# Minibinder mutations against an antibiotic biosynthesis monooxygenase

The target is an antibiotic biosynthesis monooxygenase from an unclassified Novosphingobium.

Target sequence: MALVHSYQLIARPGSESALGAALEALGEAAKAIAGSQGAMVLQDRKEPQKFLFLEFWDGEESRKAAGSQLPKEVMGQIMAALGGPLQMADWDRLAG

Starting minibinder sequence: MTKLEIEVEIAKEKLKEMKKKLDKINKAVIEEAEKFFDEAKDDGELEFFLDLFKELYILYEAVMKGNKKKAEELRENILYFMKDVKGEV

Computed backbone of the complex, before any changes:
């Protein structure tokens, strides 16, 4: 079943632009991986430190295989821009 | 050696010094990072390690200042990204 892998991220103060740019790079990389159905980078309109990143996959096998294919330097950039807890979840994509 | 490789070697030596001053929990995080670094094969992995080192230094500073909440948040994020880059999450 198609699924969404979500990340809720909090940027370190002053690193909001860096986090946004790194997530955009991650989204472009994710879209190039076999089984990807897209990616979205969202920033909270009132709390600019808060981001939501969505990875769209055609199935669980593709999502599990994707981690090792993402650019490690971009993952480092994301890690270095965080200033709070990272929250992750998987969702069945029922529509959309 | 490339400039990137030189920077990585310097970071490795600094991690050894930081590890000597840390409690068991935080020392274990650095030891895991050292294993990742010993296995790194390409420039992307080396660049990830340099960012990892910067985060480990921030963790070290938080621990030395007694900021337990920040240290815990940093440990959780650091451990996640090391596992994620290895394809273990």
């Amino acid at each position: 079943m198609a699924l969404v892998h979500s990340y809720q991220l909090i940027a370190r103060p002053g690193s909001e632009s860096a986090l946004g740019a790194a997530l955009e790079a991650l989204g472009e990389a994710a879209k190039a991986i076999a089984g990807s159905q897209g990616a979205m980078v969202l920033q909270d309109r009132k709390e600019p430190q808060k981001f939501l990143f969505l990875e769209f996959w055609d199935g669980e096998e593709s999502r599990k295989a994707a981690g090792s294919q993402l650019p490690k330097e971009v993952m480092g950039q994301i890690m270095a821009a965080l200033g709070g807890p990272l929250q992750m979840a998987d969702w069945d994509r029922l529509a959309g | 050696m490339t400039k990137l490789e030189i920077e990585v070697e310097i970071a490795k030596e600094k991690l050894k010094e930081m590890k000597k001053k840390l409690d068991k929990i935080n020392k274990a995080v650095i030891e895991e990072a050292e294993k990742f670094f010993d296995e790194a094969k390409d420039d992307g992995e080396l660049e990830f390690f340099l960012d990892l080192f910067k985060e480990l230094y921030i963790l070290y500073e938080a621990v030395m200042k007694g900021n337990k909440k920040k240290a815990e948040e940093l440990r959780e994020n650091i451990l996640y990204f090391m596992k994620d880059v290895k394809g273990e999450v």

Every structure here, and every gain, loss or tie in binding, is a computed estimate rather than a measurement.

## The binding faces of helices 3 and 4

Q: Claim: the E55V variant is a better binder than its parent, the starting design. Agree or disagree?

A: Disagree; it is predicted to bind far worse. Binder Glu55, on helix 3, forms a salt bridge with target Arg12 and rests against target Met79 and Ala80. With valine there, no reliable binding arrangement emerges. A short, branched side chain may be unable to span this patch. Glu55 stays.

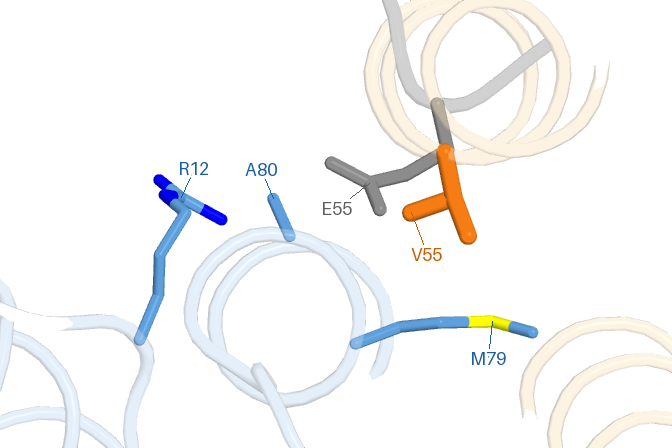
E55V near target Arg12, Met79 and Ala80, with the old side chain gray, the new one orange and target residues blue. These views use one predicted model apiece and draw its polar contacts as dashes; the discussion ignores those that don't recur across predictions.

Q: Could I58R give the binder a tighter hold on the target?

A: Yes, the predicted hold is tighter. On binder helix 3, Ile58 only grazes target Arg12. Arginine lies against that residue despite their like charges and hydrogen bonds to the backbone of target Ala80. Elsewhere, binder Lys70 gains a hydrogen bond to the backbone of target Gly83, while binder Glu55 loses its salt bridge. The new contacts may outweigh the electrostatic cost. As the best design so far, this variant becomes the parent.

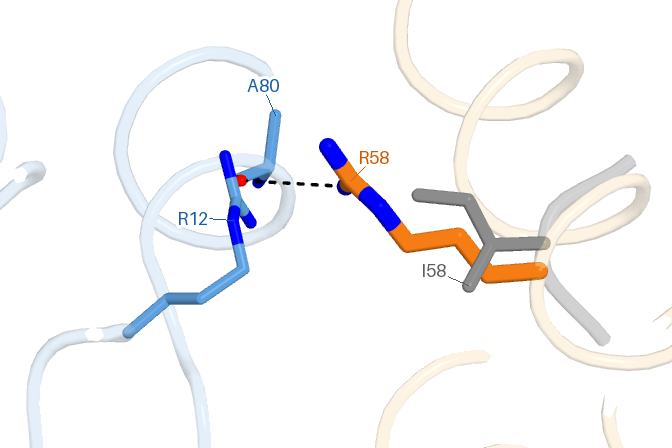
I58R beside target Arg12 and Ala80.

Q: Compared with the parent, does the F81L version have improved binding?

A: No, predicted binding declines sharply. Binder Phe81, on helix 4, nestles among target Met75, Ile78, Met79, Leu82 and Leu86. The leucine variant cannot be placed on the target with confidence. Leucine is hydrophobic too, but it probably fills this space less well than a broad aromatic ring. Phe81 is kept.

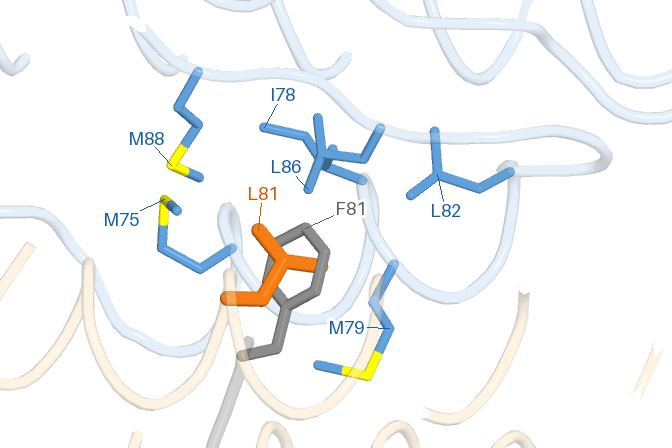
F81L among target Met75, Ile78, Met79, Leu82, Leu86 and Met88.

Q: Claim: the F48W variant binds better than the parent. Agree or disagree?

A: Disagree; it is expected to bind much worse. Binder Phe48, on helix 3, sits against Met75, Gly76 and Met79 of a target helix, where glycine's lack of a side chain lets a ring come close. Tryptophan yields no convincing complex, perhaps because its larger ring system does not fit. The parent stands.

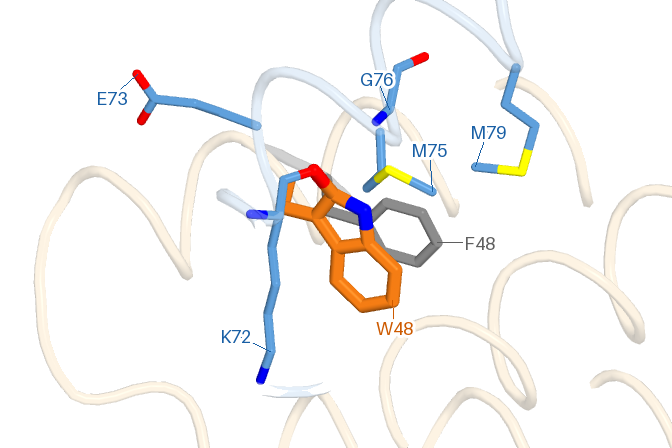
F48W with target Lys72, Glu73, Met75, Gly76 and Met79.

## Along helix 3 and out to the C-terminus

Q: Could E47D tighten the binder's grip?

A: No, the modelled grip stays similar. Binder Glu47, on helix 3, makes only glancing contact with target Glu73, and aspartate does the same. Shortening the side chain while keeping its charge seems to matter little at so marginal a contact. The mutation is not carried forward.

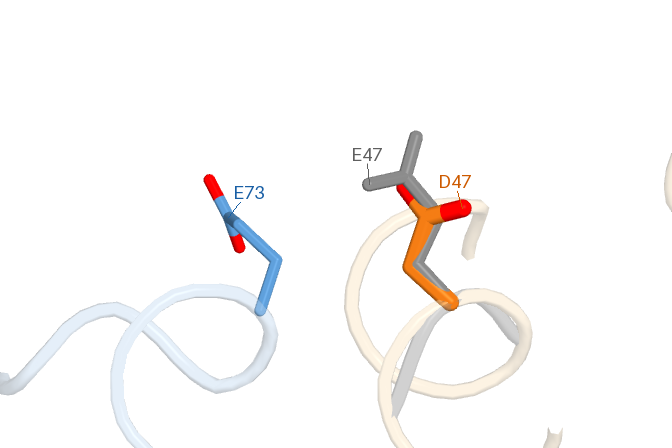
E47D next to target Glu73.

Q: Does the F49S version improve on the parent's binding?

A: Yes, computed binding improves. Neither phenylalanine nor serine at this position on binder helix 3 keeps up any contact with the target, so the contacts do not explain the gain. An indirect effect on how the binder's helices settle is possible. F49S joins I58R in the parent.

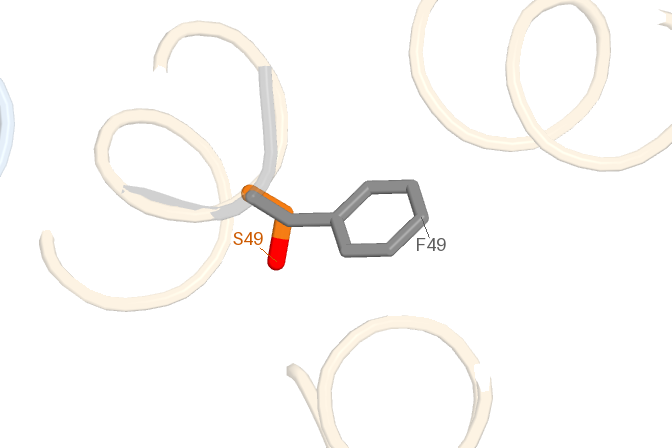
F49S, with no target residue close enough to be drawn.

Q: Claim: E55H makes a better binder than the parent. Agree or disagree?

A: Disagree; the prediction is far weaker binding. In this parent, binder Glu55 lies against target Met79 and Ala80 without a salt bridge, yet histidine, like valine, leaves the binder with no dependable placement. The position therefore seems to offer more than a charge pair. Glutamate's slim, flexible shape may suit it better than a branch or a ring. Glu55 remains.

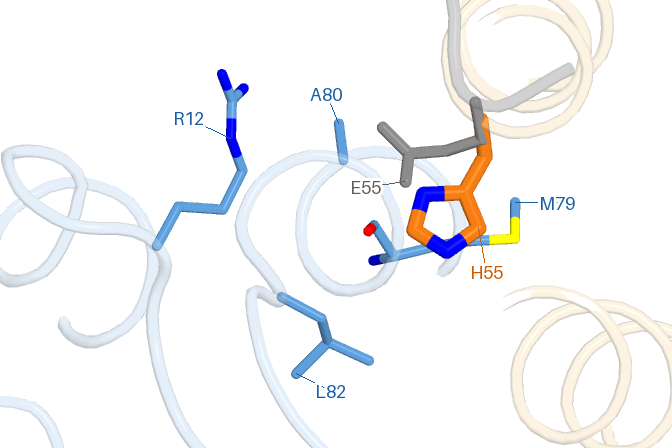
E55H near target Arg12, Met79, Ala80 and Leu82.

Q: Could V89I give the binder a firmer hold?

A: No, the expected hold is about the same. Binder Val89, in the loop that ends the chain, just brushes target Arg63, and isoleucine makes no lasting contact. The extra carbon apparently finds nothing useful to cover. The parent keeps valine.

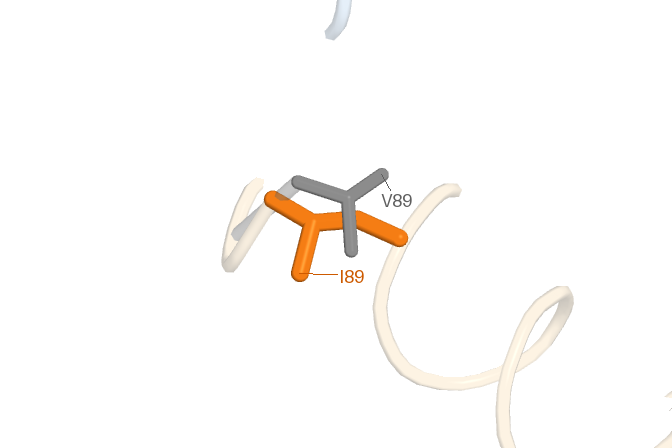
V89I, with no target residue near enough to show.

Q: Set against the parent, does the G44Y version bind better?

A: No, predicted binding falls steeply. Binder Gly44, on helix 3, lightly touches target Lys72 and Glu73. With tyrosine, the position of the binder on the target becomes uncertain. A bulky ring may obstruct the close approach that glycine allows, so a residue with little contact is not necessarily free to change. Glycine stays.

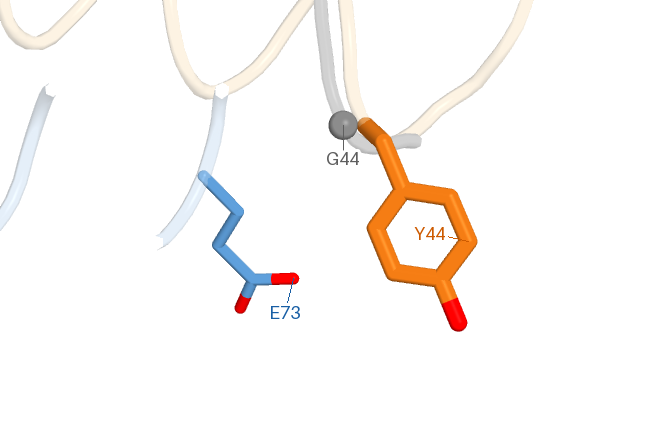
G44Y beside target Glu73.

Q: Claim: the L52W variant outdoes the parent as a binder. Agree or disagree?

A: Disagree; its computed binding is far worse. Binder Leu52, on helix 3, presses against target Met79, which also meets binder Phe48, Glu55 and Phe81. The tryptophan variant has no trustworthy bound structure. The space around that methionine is probably too well filled to accept more bulk, and the mutation is dropped.

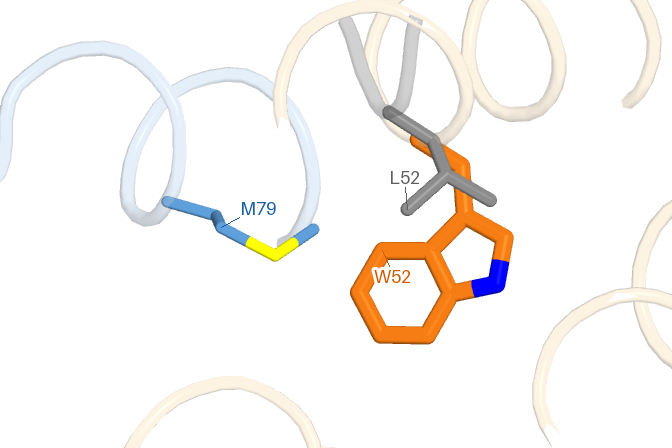
L52W against target Met79.

## Around the target's helix and neighbouring loops

Q: Could K70S strengthen the binder's hold on the target?

A: No, the predicted hold stays similar. Binder Lys70, on helix 4, hydrogen bonds to the backbone of Gly83 in a target loop. The much shorter serine loses that bond, and binder Glu73 also gives up its backbone hydrogen bond and packing with target Gly84. These contacts appear dispensable, possibly because water can satisfy the same polar groups. The parent retains Lys70.

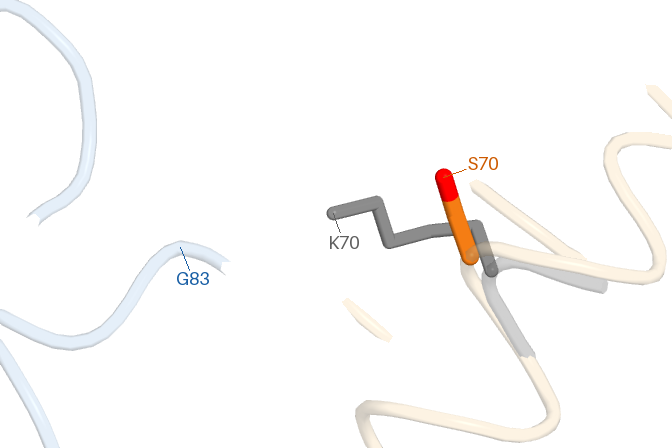
K70S near target Gly83.

Q: Compared with the parent, is binding improved in the F48K version?

A: No, modelled binding declines greatly. Binder Phe48 here covers target Lys72, Met75, Gly76 and Met79, and no credible complex is found once lysine replaces it. Losing the flat hydrophobic ring is a likely cause, and a positive charge near target Lys72 may add to the cost. Phe48 stays.

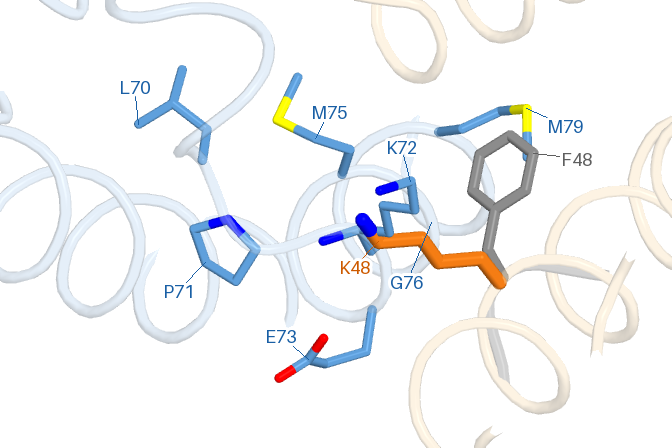
F48K, laid onto the earlier design's pose, with target residues including Lys72, Met75, Gly76 and Met79.

Q: Claim: the F48M variant is a better binder than the parent. Agree or disagree?

A: Disagree; it is predicted to bind much worse. Methionine still meets target Lys72 but loses target Met75, Gly76 and Met79. Other contacts shift too: binder Asp84 gains a hydrogen bond to target Tyr7 and binder Asn77 settles against target Pro85 and Leu86, while binder Glu55, Glu73 and Tyr80 shed contacts. Together with tryptophan and lysine, this suggests that the site needs phenylalanine's shape as well as its hydrophobicity. The parent is unchanged.

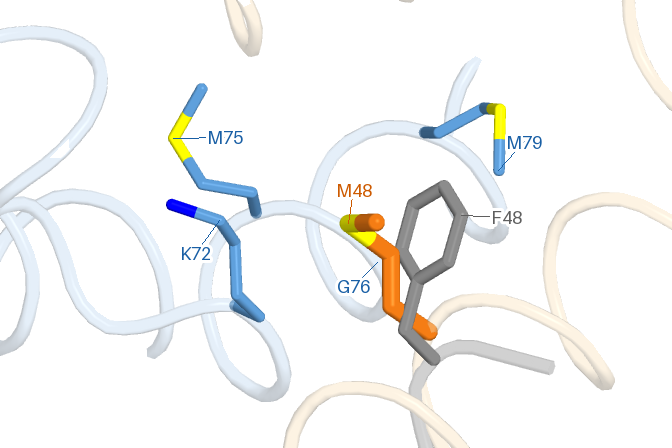
F48M with target Lys72, Met75, Gly76 and Met79.

Q: Could R58E give the binder a tighter hold?

A: No, the computed hold is looser. Binder Arg58 lies against the likewise positive target Arg12. Glutamate turns that pairing into a salt bridge, and binder Glu55 regains its own bridge to the same arginine. These seemingly favorable contacts do not explain the decline. Since arginine fares better than both isoleucine and glutamate, its reach and ability to donate hydrogen bonds may matter more than charge matching. Arg58 is kept.

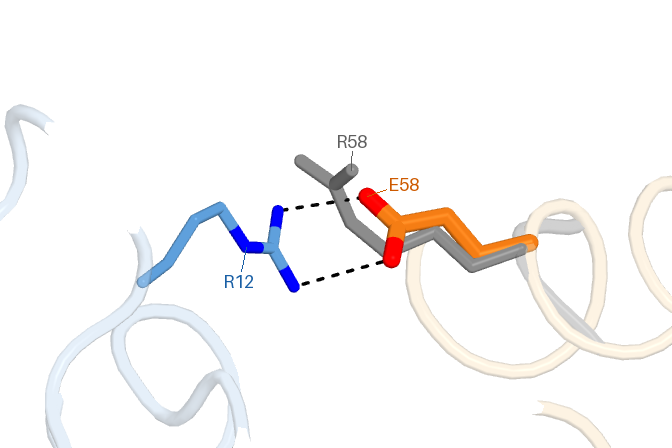
R58E beside target Arg12.

## Helix 4 toward the C-terminus

Q: Does the F81I version show better binding than the parent?

A: No, predicted binding drops a long way. Isoleucine at binder position 81 still reaches target Met79 and Leu86, but loses the ring's contacts with target Met75, Ile78 and Leu82. On binder helix 3, Glu47, Asp51 and Glu55 also lose packing, and gains at binder Asn77 and Asp84 do not compensate. As with leucine, a smaller aliphatic side chain probably underfills the pocket. Phe81 remains.

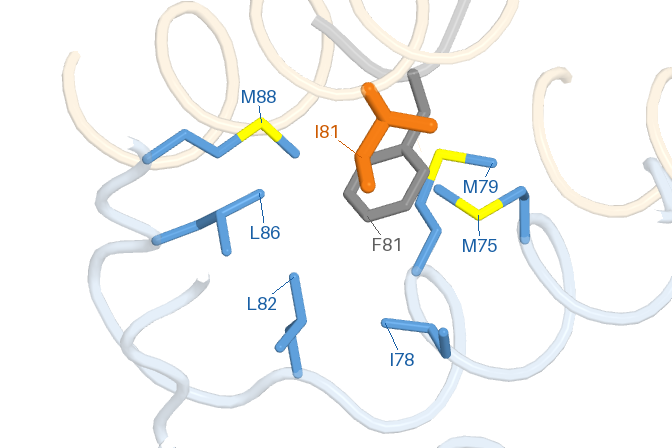
F81I among target Met75, Ile78, Met79, Leu82, Leu86 and Met88.

Q: Claim: the D84A variant binds better than the parent. Agree or disagree?

A: Agree, it is predicted to bind better. Binder Asp84, on helix 4, only skims target Gly67 and Met75, as does alanine, so the contacts leave the gain unexplained. Alanine may steady the helix, or spare the cost of holding a charge beside a hydrophobic patch. D84A is carried forward.

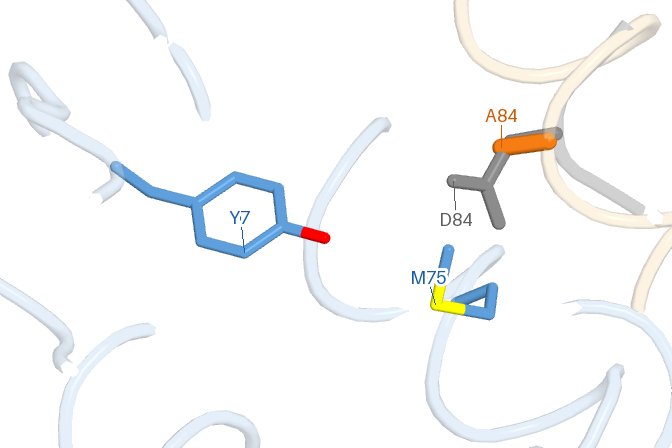
D84A near target Tyr7 and Met75.

## The whole interface

The best design overall combines F49S, I58R and D84A, and it is predicted to bind far better than the starting design.

Final sequence: MTKLEIEVEIAKEKLKEMKKKLDKINKAVIEEAEKFFDEAKDDGELEFSLDLFKELYRLYEAVMKGNKKKAEELRENILYFMKAVKGEV

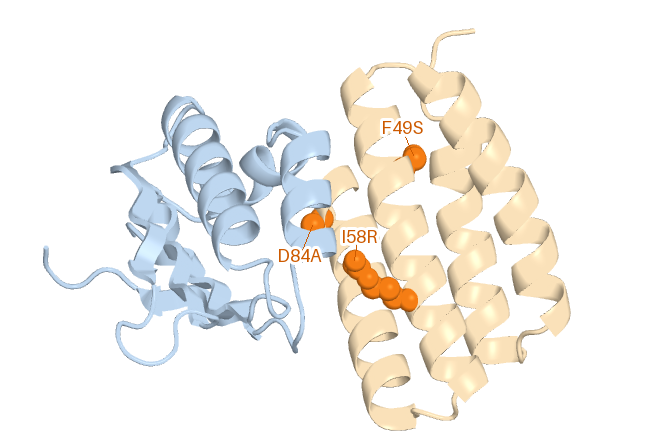
The whole final complex, with the target pale blue, the binder pale orange and the side chains that differ from the start as orange spheres.

The predictions favor a closely fitted hydrophobic core around target Met75 and Met79. Binder positions 48 and 81 do best with phenylalanine: tryptophan, lysine or methionine at 48, and leucine or isoleucine at 81, are all costly. Nearby, the predictions favor keeping binder Leu52, the tiny Gly44 and Glu55, which seems to matter even without its salt bridge.

Around that core, binder Arg58 is preferred to isoleucine or glutamate, and in the final model it hydrogen bonds to the backbone of target Ala80. Small residues are favored at binder positions 49 and 84, serine and alanine respectively, though neither adds a clear contact. Binder Asn77 bonds to the backbone of target Gly84 and Leu86, and binder Tyr80 rests on target Tyr7, Leu86 and Met88, but no trial tests their importance. Binder positions 47, 70 and 89 tolerate the mutations tried without benefit.

Above all, the predictions argue against adding bulk at binder positions 44, 48 and 52, giving up either core phenylalanine or Glu55, and assuming that a salt bridge to target Arg12 must help.